The target is a CapR homology domain-containing protein, possibly a single domain of it.

Target sequence: MGRKKTHEEFIQEVESLVKDEYSILGNYQGTTTKIKMKHNVCSHEYIVMPSSFLQGNRCPKCSKKASQRIISNLFKK

The site lies near its N-terminus, where a helix leads through a loop into a strand. The binder is a nanobody with three binding loops, CDR1 to CDR3, numbered sequentially rather than by an antibody scheme.

Starting nanobody: EVQLVESGGGLVQPGGSLRLSCVGSGRASYNYRRGWYRQAPGQEPEFLARIYISGETEYADSVKGRFTISRDLAKSTVYLQMDYLKPEDTAVYYCNAWTLVYANSAWGQGTQVTVSS

Computed backbone of the complex, before any changes:
Amino acid sequence: MGRKKTHEEFIQEVESLVKDEYSILGNYQGTTTKIKMKHNVCSHEYIVMPSSFLQGNRCPKCSKKASQRIISNLFKK
Amino acid sequence: EVQLVESGGGLVQPGGSLRLSCVGSGRASYNYRRGWYRQAPGQEPEFLARIYISGETEYADSVKGRFTISRDLAKSTVYLQMDYLKPEDTAVYYCNAWTLVYANSAWGQGTQVTVSS
């Protein structure tokens, strides 16, 4: 019989994985109940299942494609 | 809301030691990373040490080997042991609590440390 992960345990796991790269904008209510996250360096807020975040699903705005596109635009000028 | 109170500052001779304490209200030890900063007159605040929720510690290069951060979870208290103090360590020392939840922080009012003959 599995014990339900607490809000505090989720916070600790997030800190261990990403330190202060992300903020949690809501209360943890289970691994499949979506929660708002903020990627602090780019300030993008998005909604994700905690299970997906813990497995590596991170900020969609800071994907390698988006970053490379911004750099390419600067150099084309 | 988290409230923090520092204590343990004072006057100490060069080469001496002090132990600062930071008592936090509520669940500050469980949901918050805790840290120590200092500010000398006319200068920007300087990071000194941090203890993450996991218990992992981090130190600024300027104090590594001389300062030690620790905590007592049951008392919601964080300590800064300062050894081999120098006049350059003279400052107001602040403790801090920070959480990933809404990126909230709290600061104490500070405690004065003066290192002088």

All structures and binding outcomes here are computed estimates, and none has been measured. Each variant is made from, and compared with, the template, meaning the best design so far.

Q: The starting nanobody has no reliably modelled position on the target, so it has no known contacts. What do p.Tyr30Ala and p.Asn31Ser do in CDR1?

A: Predicted affinity holds about level, and the template stays. Shrinking these side chains leaves the binding mode unresolved.

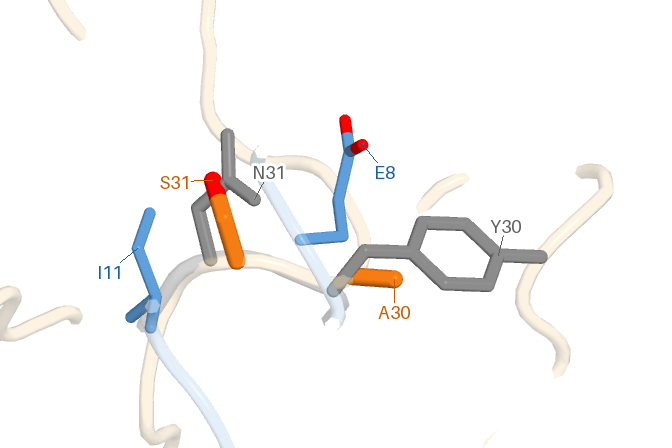
Binder p.Tyr30Ala and p.Asn31Ser with target Glu8 and Ile11, showing old side chains in gray, new ones in orange and target residues in blue. Here and below, any dashes link polar atoms that lie close in one sampled model; some don't hold up in repeat predictions, and the text doesn't count them.

Q: Binder Arg33 in CDR1 and Tyr102 in CDR3 also lack known partners. What about p.Arg33Pro with p.Tyr102Trp?

A: Predicted affinity falls, and both mutations are dropped. Neither design docks convincingly, so contacts cannot explain the difference.

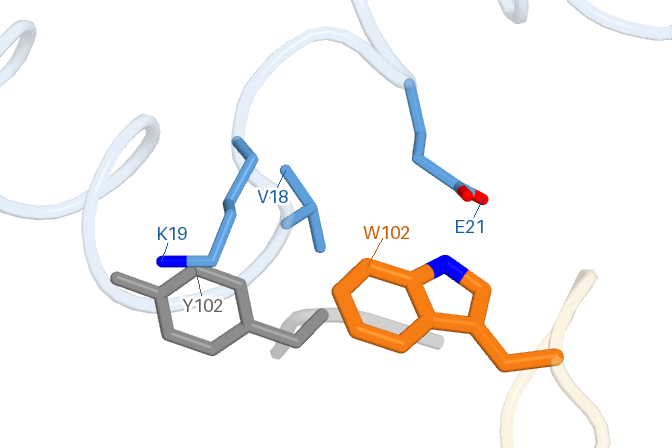
Binder p.Tyr102Trp with target Val18, Lys19 and Glu21, the old binder overlaid on the new pose.

Q: Binder Tyr52 in CDR2 has no established contact either. How does p.Tyr52Trp fare?

A: Predicted affinity rises, and this variant becomes the template. A defined complex appears, with Trp52 against target Glu15, Lys19 and Asp20. The broad indole probably offers a good surface for the carbon portions of these charged side chains.

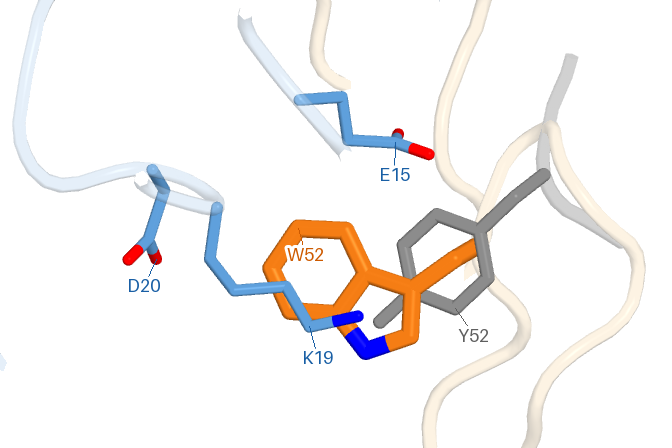
Binder p.Tyr52Trp with target Glu15, Lys19 and Asp20.

Q: Binder Tyr102 now forms a backbone-to-backbone hydrogen bond with target Ile24 and rests on Leu25. What follows from p.Tyr102Glu?

A: The template is kept, as predicted affinity falls. Glu102 retains both contacts and adds a hydrogen bond to the backbone of target Gly26. A flexible, charged side chain may cover Leu25 less well than a ring does.

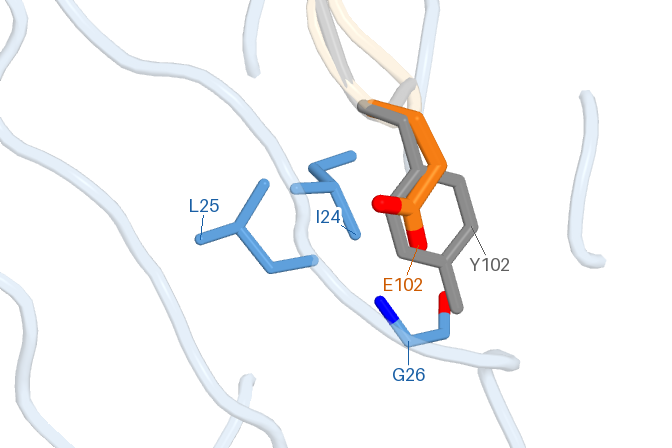
Binder p.Tyr102Glu with target Ile24, Leu25 and Gly26.

Q: In CDR2, Ile53 lies against target Gln12 and Glu15, with its backbone hydrogen-bonded to Glu15. In CDR3, Trp98 contacts target Asp20. What happens with p.Ile53Leu and p.Trp98Tyr?

A: Predicted affinity rises sharply, and both mutations enter the template. Leu53 keeps the same partners, while Tyr98 only grazes target Asp20, Ser23 and Asn40. Binder Asn31 gains target Ile11, and binder Leu100 trades Ile11 for Asp20. The loops may be seating better, but neither mutation can take the credit alone.

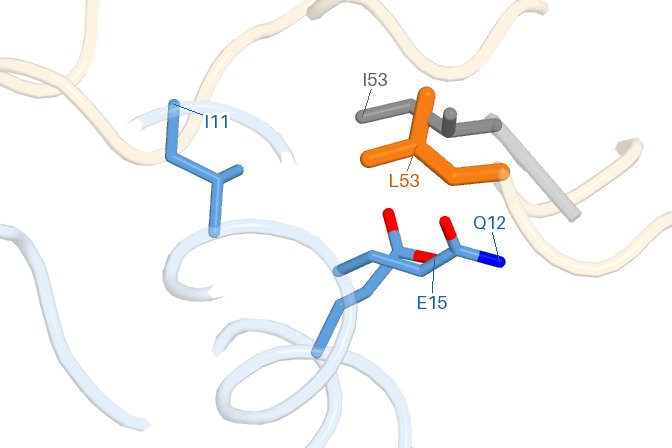
Binder p.Ile53Leu with target Ile11, Gln12 and Glu15.

Q: Binder Arg33 makes a salt bridge with target Asp20, and Ser54 in CDR2 brushes target Gln12 and Glu15. What do p.Arg33Tyr and p.Ser54Ala bring?

A: Predicted affinity falls steeply, so neither is kept. The nanobody no longer has a dependable placement. Losing the charge that pairs with Asp20 is a plausible cause, though the alanine may contribute.

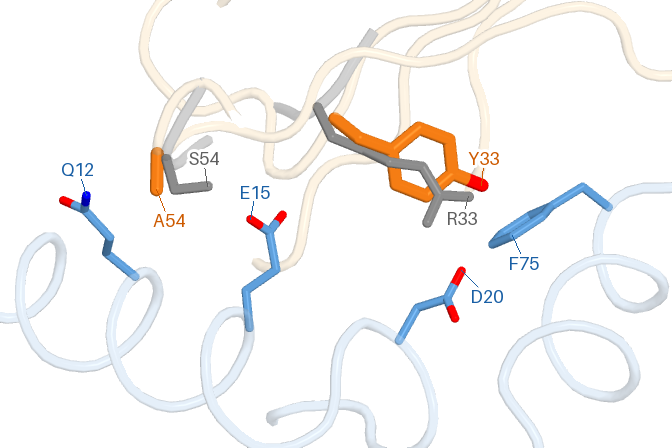
Binder p.Arg33Tyr and p.Ser54Ala with target Gln12, Glu15 and Asp20, the variant overlaid on the earlier pose.

Q: Arg33 still pairs with target Asp20. Binder Tyr102, besides its Ile24 bond, now covers target Leu25 and Gly26 and hydrogen-bonds to the Gly26 backbone. How do p.Arg33Lys and p.Tyr102Phe compare?

A: Predicted affinity falls, leaving the template in place. Lys33 lies against Asp20 and preserves the salt bridge. Phe102 keeps the packing and the Ile24 bond but has no hydroxyl for Gly26. That loss could matter, as could lysine's more limited hydrogen bonding.

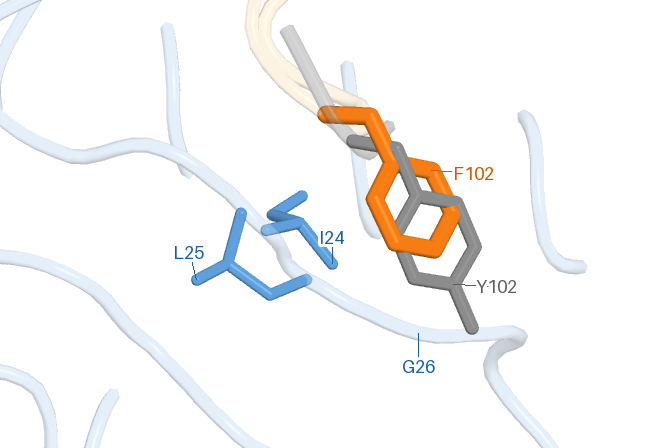
Binder p.Tyr102Phe with target Ile24, Leu25 and Gly26.

Q: Val101 in CDR3 sits against Ile11 on the target helix. What does p.Val101Arg do?

A: There is a large fall in predicted affinity, and valine stays. Arg101 leans on target His7 and hydrogen-bonds to His7 and Asn27, while binder Leu100 regains Ile11. However, binder Asn31 loses Ile11 and Tyr102 loses its Gly26 bond. The new polar contacts apparently cannot repay the disturbance to a nonpolar patch.

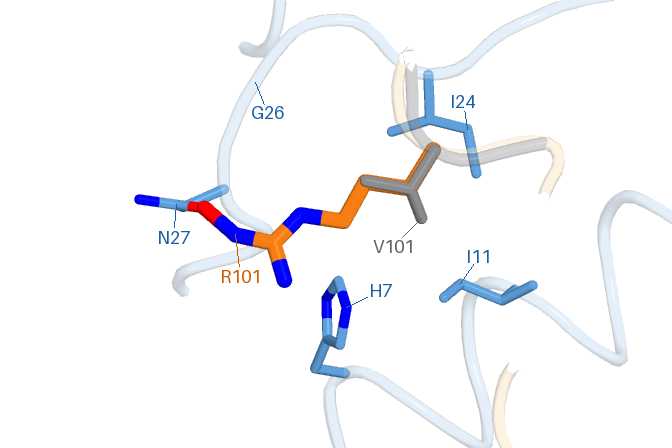
Binder p.Val101Arg with target His7, Ile11 and Asn27.

Q: Binder Leu53 meets target Gln12 and Glu15, and Tyr98 skims target Asp20, Ser23 and Asn40. What comes of p.Leu53Arg with p.Tyr98Trp?

A: Predicted affinity falls a long way, and the pair is discarded. No trustworthy complex remains. An earlier template docked with Trp98, so suspicion leans toward the arginine, despite the acidic Glu15 nearby, but the effects are not separated.

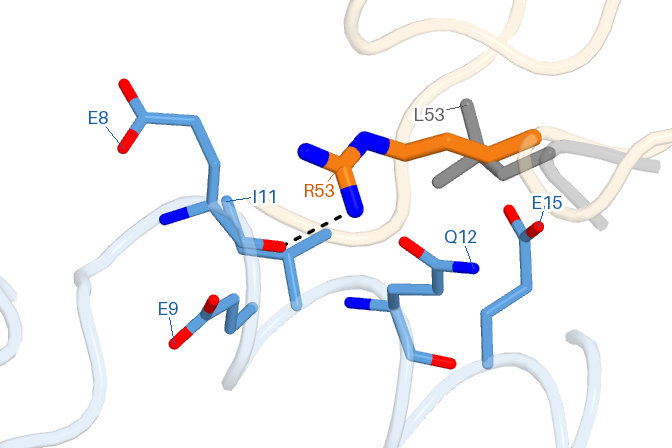
Binder p.Leu53Arg with target Ile11, Gln12 and Glu15.

Q: Binder Tyr98 has only those glancing contacts. What does p.Tyr98Ser do alone?

A: Predicted affinity falls heavily, so tyrosine is retained. Ser98 makes no consistent contact with the target. The light contacts lost hardly explain so large an effect, and the ring may instead support the shape of CDR3.

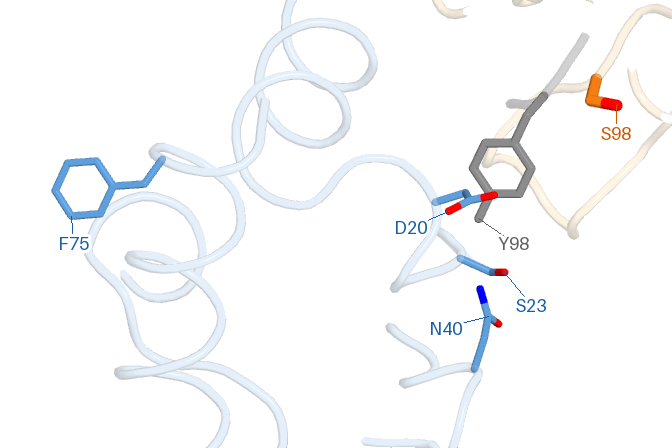
Binder p.Tyr98Ser with target Asp20, Ser23 and Asn40.

Q: Binder Ser54 lightly contacts target Gln12 and Glu15. Leu100 in CDR3 nestles among target Val14, Glu15, Asp20 and Ile24, sharing a backbone hydrogen bond with Ile24. What about p.Ser54Asn with p.Leu100Ile?

A: Predicted affinity rises, and the template takes both. Asn54 rests on Gln12 and hydrogen-bonds to target Ser16. Ile100 keeps all of leucine's contacts and adds target Ile11. Either the longer polar reach or the rearranged branching could account for the gain.

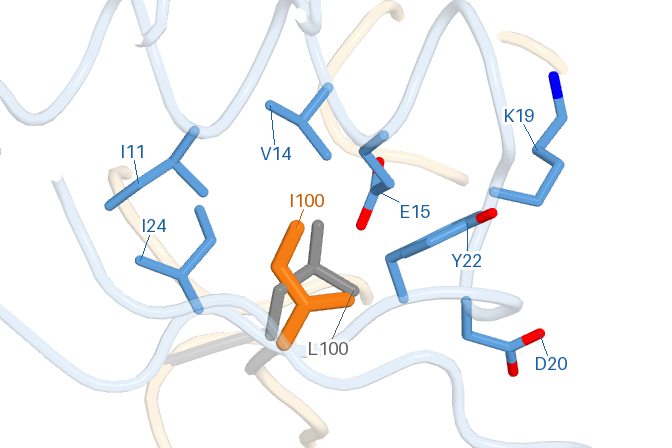
Binder p.Leu100Ile with target Ile11, Val14, Glu15, Asp20 and Ile24.

Q: Binder Ile100 thus bridges the target's helix, loop and strand, from Ile11 to Ile24. How does p.Ile100Tyr fare?

A: The variant is set aside after a steep fall in predicted affinity. Its binding mode is uncertain. A space that takes leucine or isoleucine is probably too tight for a rigid ring with a hydroxyl.

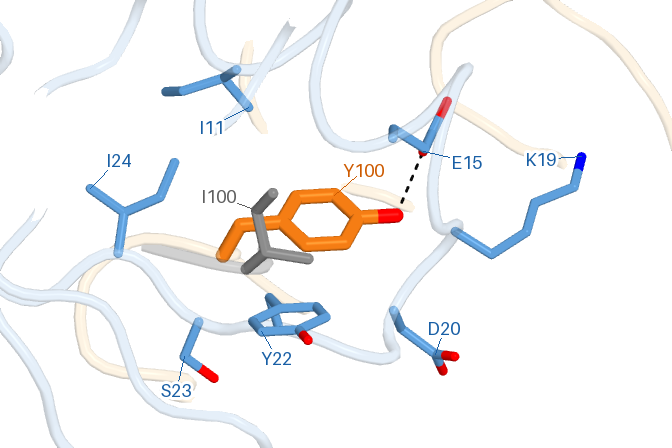
Binder p.Ile100Tyr with target Ile11, Glu15, Asp20 and Ile24.

Q: Binder Trp52 lies along target Glu15 and Lys19, while Ile100 occupies the space between target Ile11 and Ile24. What do p.Trp52Arg and p.Ile100Val yield?

A: Predicted affinity falls sharply, and neither carries forward. The model cannot place this variant reliably. Arginine removes the aromatic surface and brings positive charge near Lys19, while valine may underfill its space. Either could be responsible.

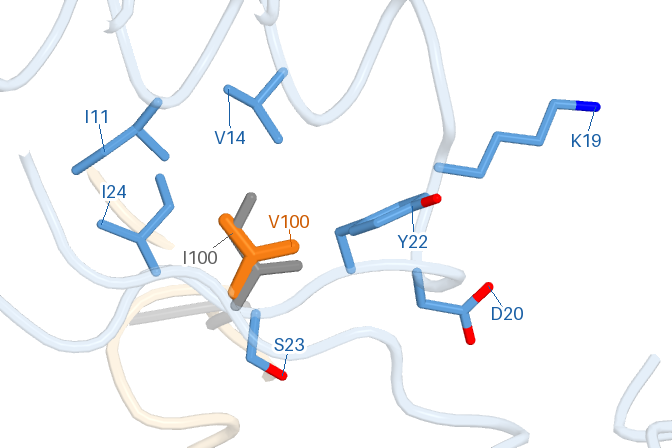
Binder p.Ile100Val with target Ile11, Val14 and Ile24.

Q: Binder Val101 still contacts target Ile11. What happens with p.Val101Thr, which swaps a methyl for a hydroxyl?

A: Predicted affinity falls, and the template is unchanged. Thr101 only grazes target His7, Ile11 and Ile24, and binder Asn54 loses its bond to target Ser16. Together with the arginine result, this suggests that the position needs nonpolar character as well as compact shape.

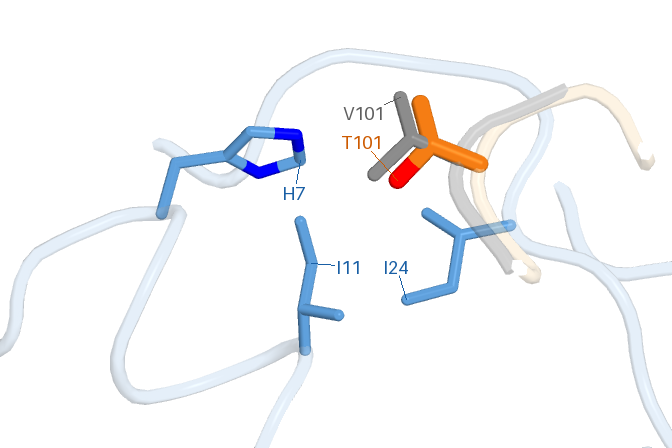
Binder p.Val101Thr with target His7, Ile11 and Ile24, the old binder overlaid on the new pose.

Q: With binder Trp52 against target Glu15 and Lys19, what is the effect of p.Trp52Thr?

A: Tryptophan stays, because predicted affinity falls greatly. A well-defined complex no longer emerges. Threonine is presumably too small to span the two target side chains, and this time no second mutation clouds the result.

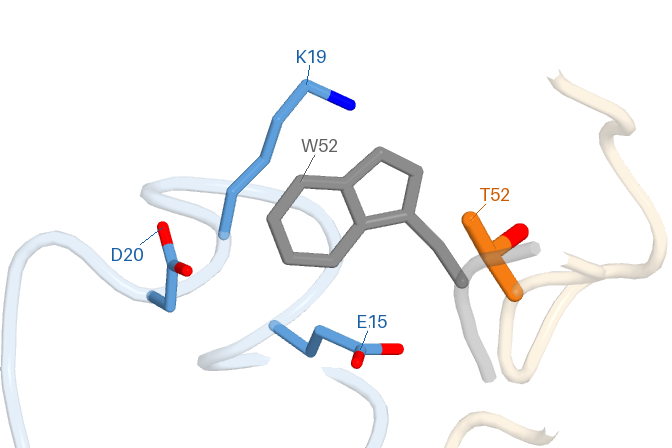
Binder p.Trp52Thr with target Glu15, Lys19 and Asp20.

Q: Glu56 in CDR2 forms a salt bridge with target Lys19, and binder Tyr98 brushes target Asp20 and Ser23. What follows from p.Glu56Lys with p.Tyr98Leu?

A: A large fall in predicted affinity rules out the pair. The docking becomes unreliable. Lys56 would repel Lys19, and Leu98 lacks a ring, as Ser98 did, so both may contribute.

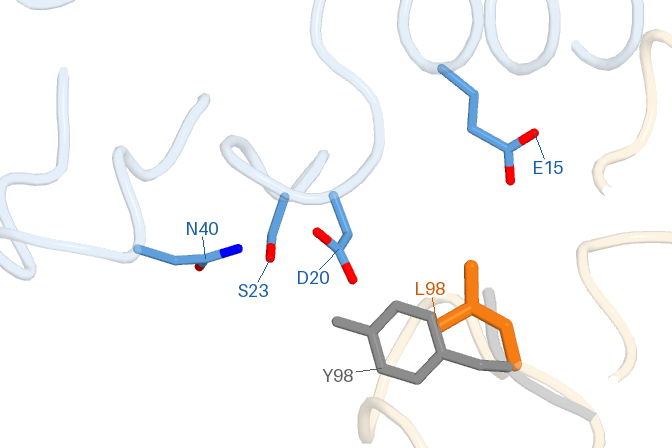
Binder p.Tyr98Leu with target Glu15, Asp20, Ser23 and Asn40, the variant overlaid on the earlier pose.

Q: Binder Trp52 spans target Glu15 and Lys19 with two fused rings. How does the single ring of p.Trp52Phe compare?

A: Predicted affinity falls, though less than with threonine, and the template stands. Phe52 keeps both partners and binder Tyr98 settles against target Asp20, but binder Asn54 loses target Ser16. Since tyrosine also trailed tryptophan, the larger aromatic surface seems to matter.

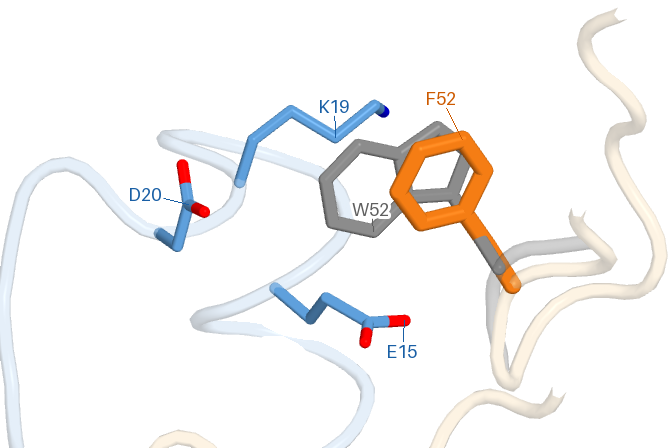
Binder p.Trp52Phe with target Glu15, Lys19 and Asp20.

Q: Binder Leu53 now touches target Ile11, Gln12 and Glu15, keeping its backbone bond to Glu15. Tyr102 covers target Leu25 and Gly26 and bonds to the Ile24 and Gly26 backbones. What do p.Leu53Lys and p.Tyr102Phe do?

A: Predicted affinity falls markedly, and both are rejected. Lys53 makes only faint contact with Gln12 and Glu15, losing Ile11 and the backbone bond. Phe102 again gives up just the Gly26 bond. Poor packing by lysine likely adds to the loss, although it is not tested alone.

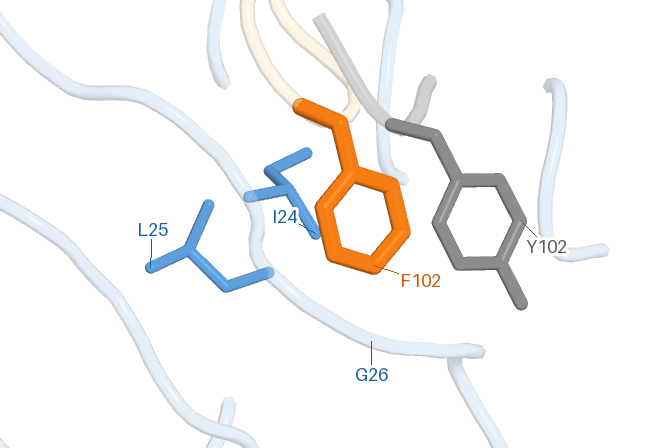
Binder p.Tyr102Phe with target Ile24, Leu25 and Gly26, the old binder overlaid on the new pose.

The best design carries p.Tyr52Trp, p.Ile53Leu, p.Ser54Asn, p.Trp98Tyr and p.Leu100Ile. Its predicted affinity is far above that of the start, and its interface is modelled with confidence.

Final nanobody: EVQLVESGGGLVQPGGSLRLSCVGSGRASYNYRRGWYRQAPGQEPEFLARIWLNGETEYADSVKGRFTISRDLAKSTVYLQMDYLKPEDTAVYYCNAYTIVYANSAWGQGTQVTVSS

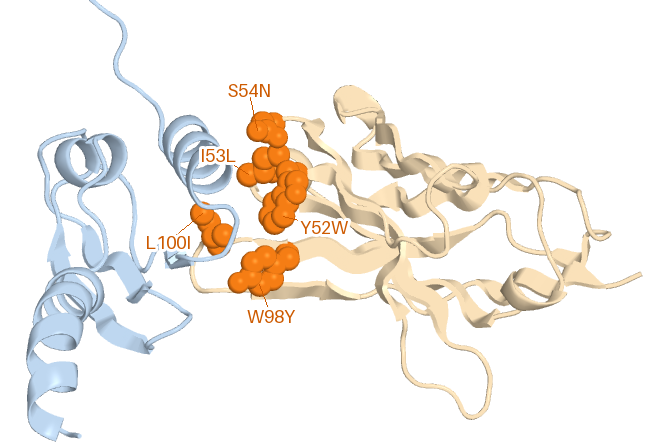
The final complex, with the target in pale blue, the binder in pale orange and side chains that differ from the start as orange spheres.

The predictions favor a nonpolar center on the binder: isoleucine at 100 between the target's helix and strand, with valine at 101 and leucine at 53 against target Ile11, which binder Asn31 also touches. They favor tryptophan at 52 across target Glu15 and Lys19, and tyrosine at 102 over target Leu25 and Gly26. Backbone hydrogen bonds join binder positions 100 and 102 to target Ile24. Around this center, binder Arg33 pairs with target Asp20, Glu56 with target Lys19, and Asn54 with target Ser16, although these positions and 53 were only changed alongside others. Tyrosine is favored at 98 despite its light contact.

The predictions argue against smaller side chains at 52, serine at 98, a bulky ring at 100, polar or charged residues at 101, and glutamate at 102. More tentatively, they advise against positive charge at 53 and against breaking either salt bridge. On this target, a new hydrogen bond does not appear to make up for disturbed packing.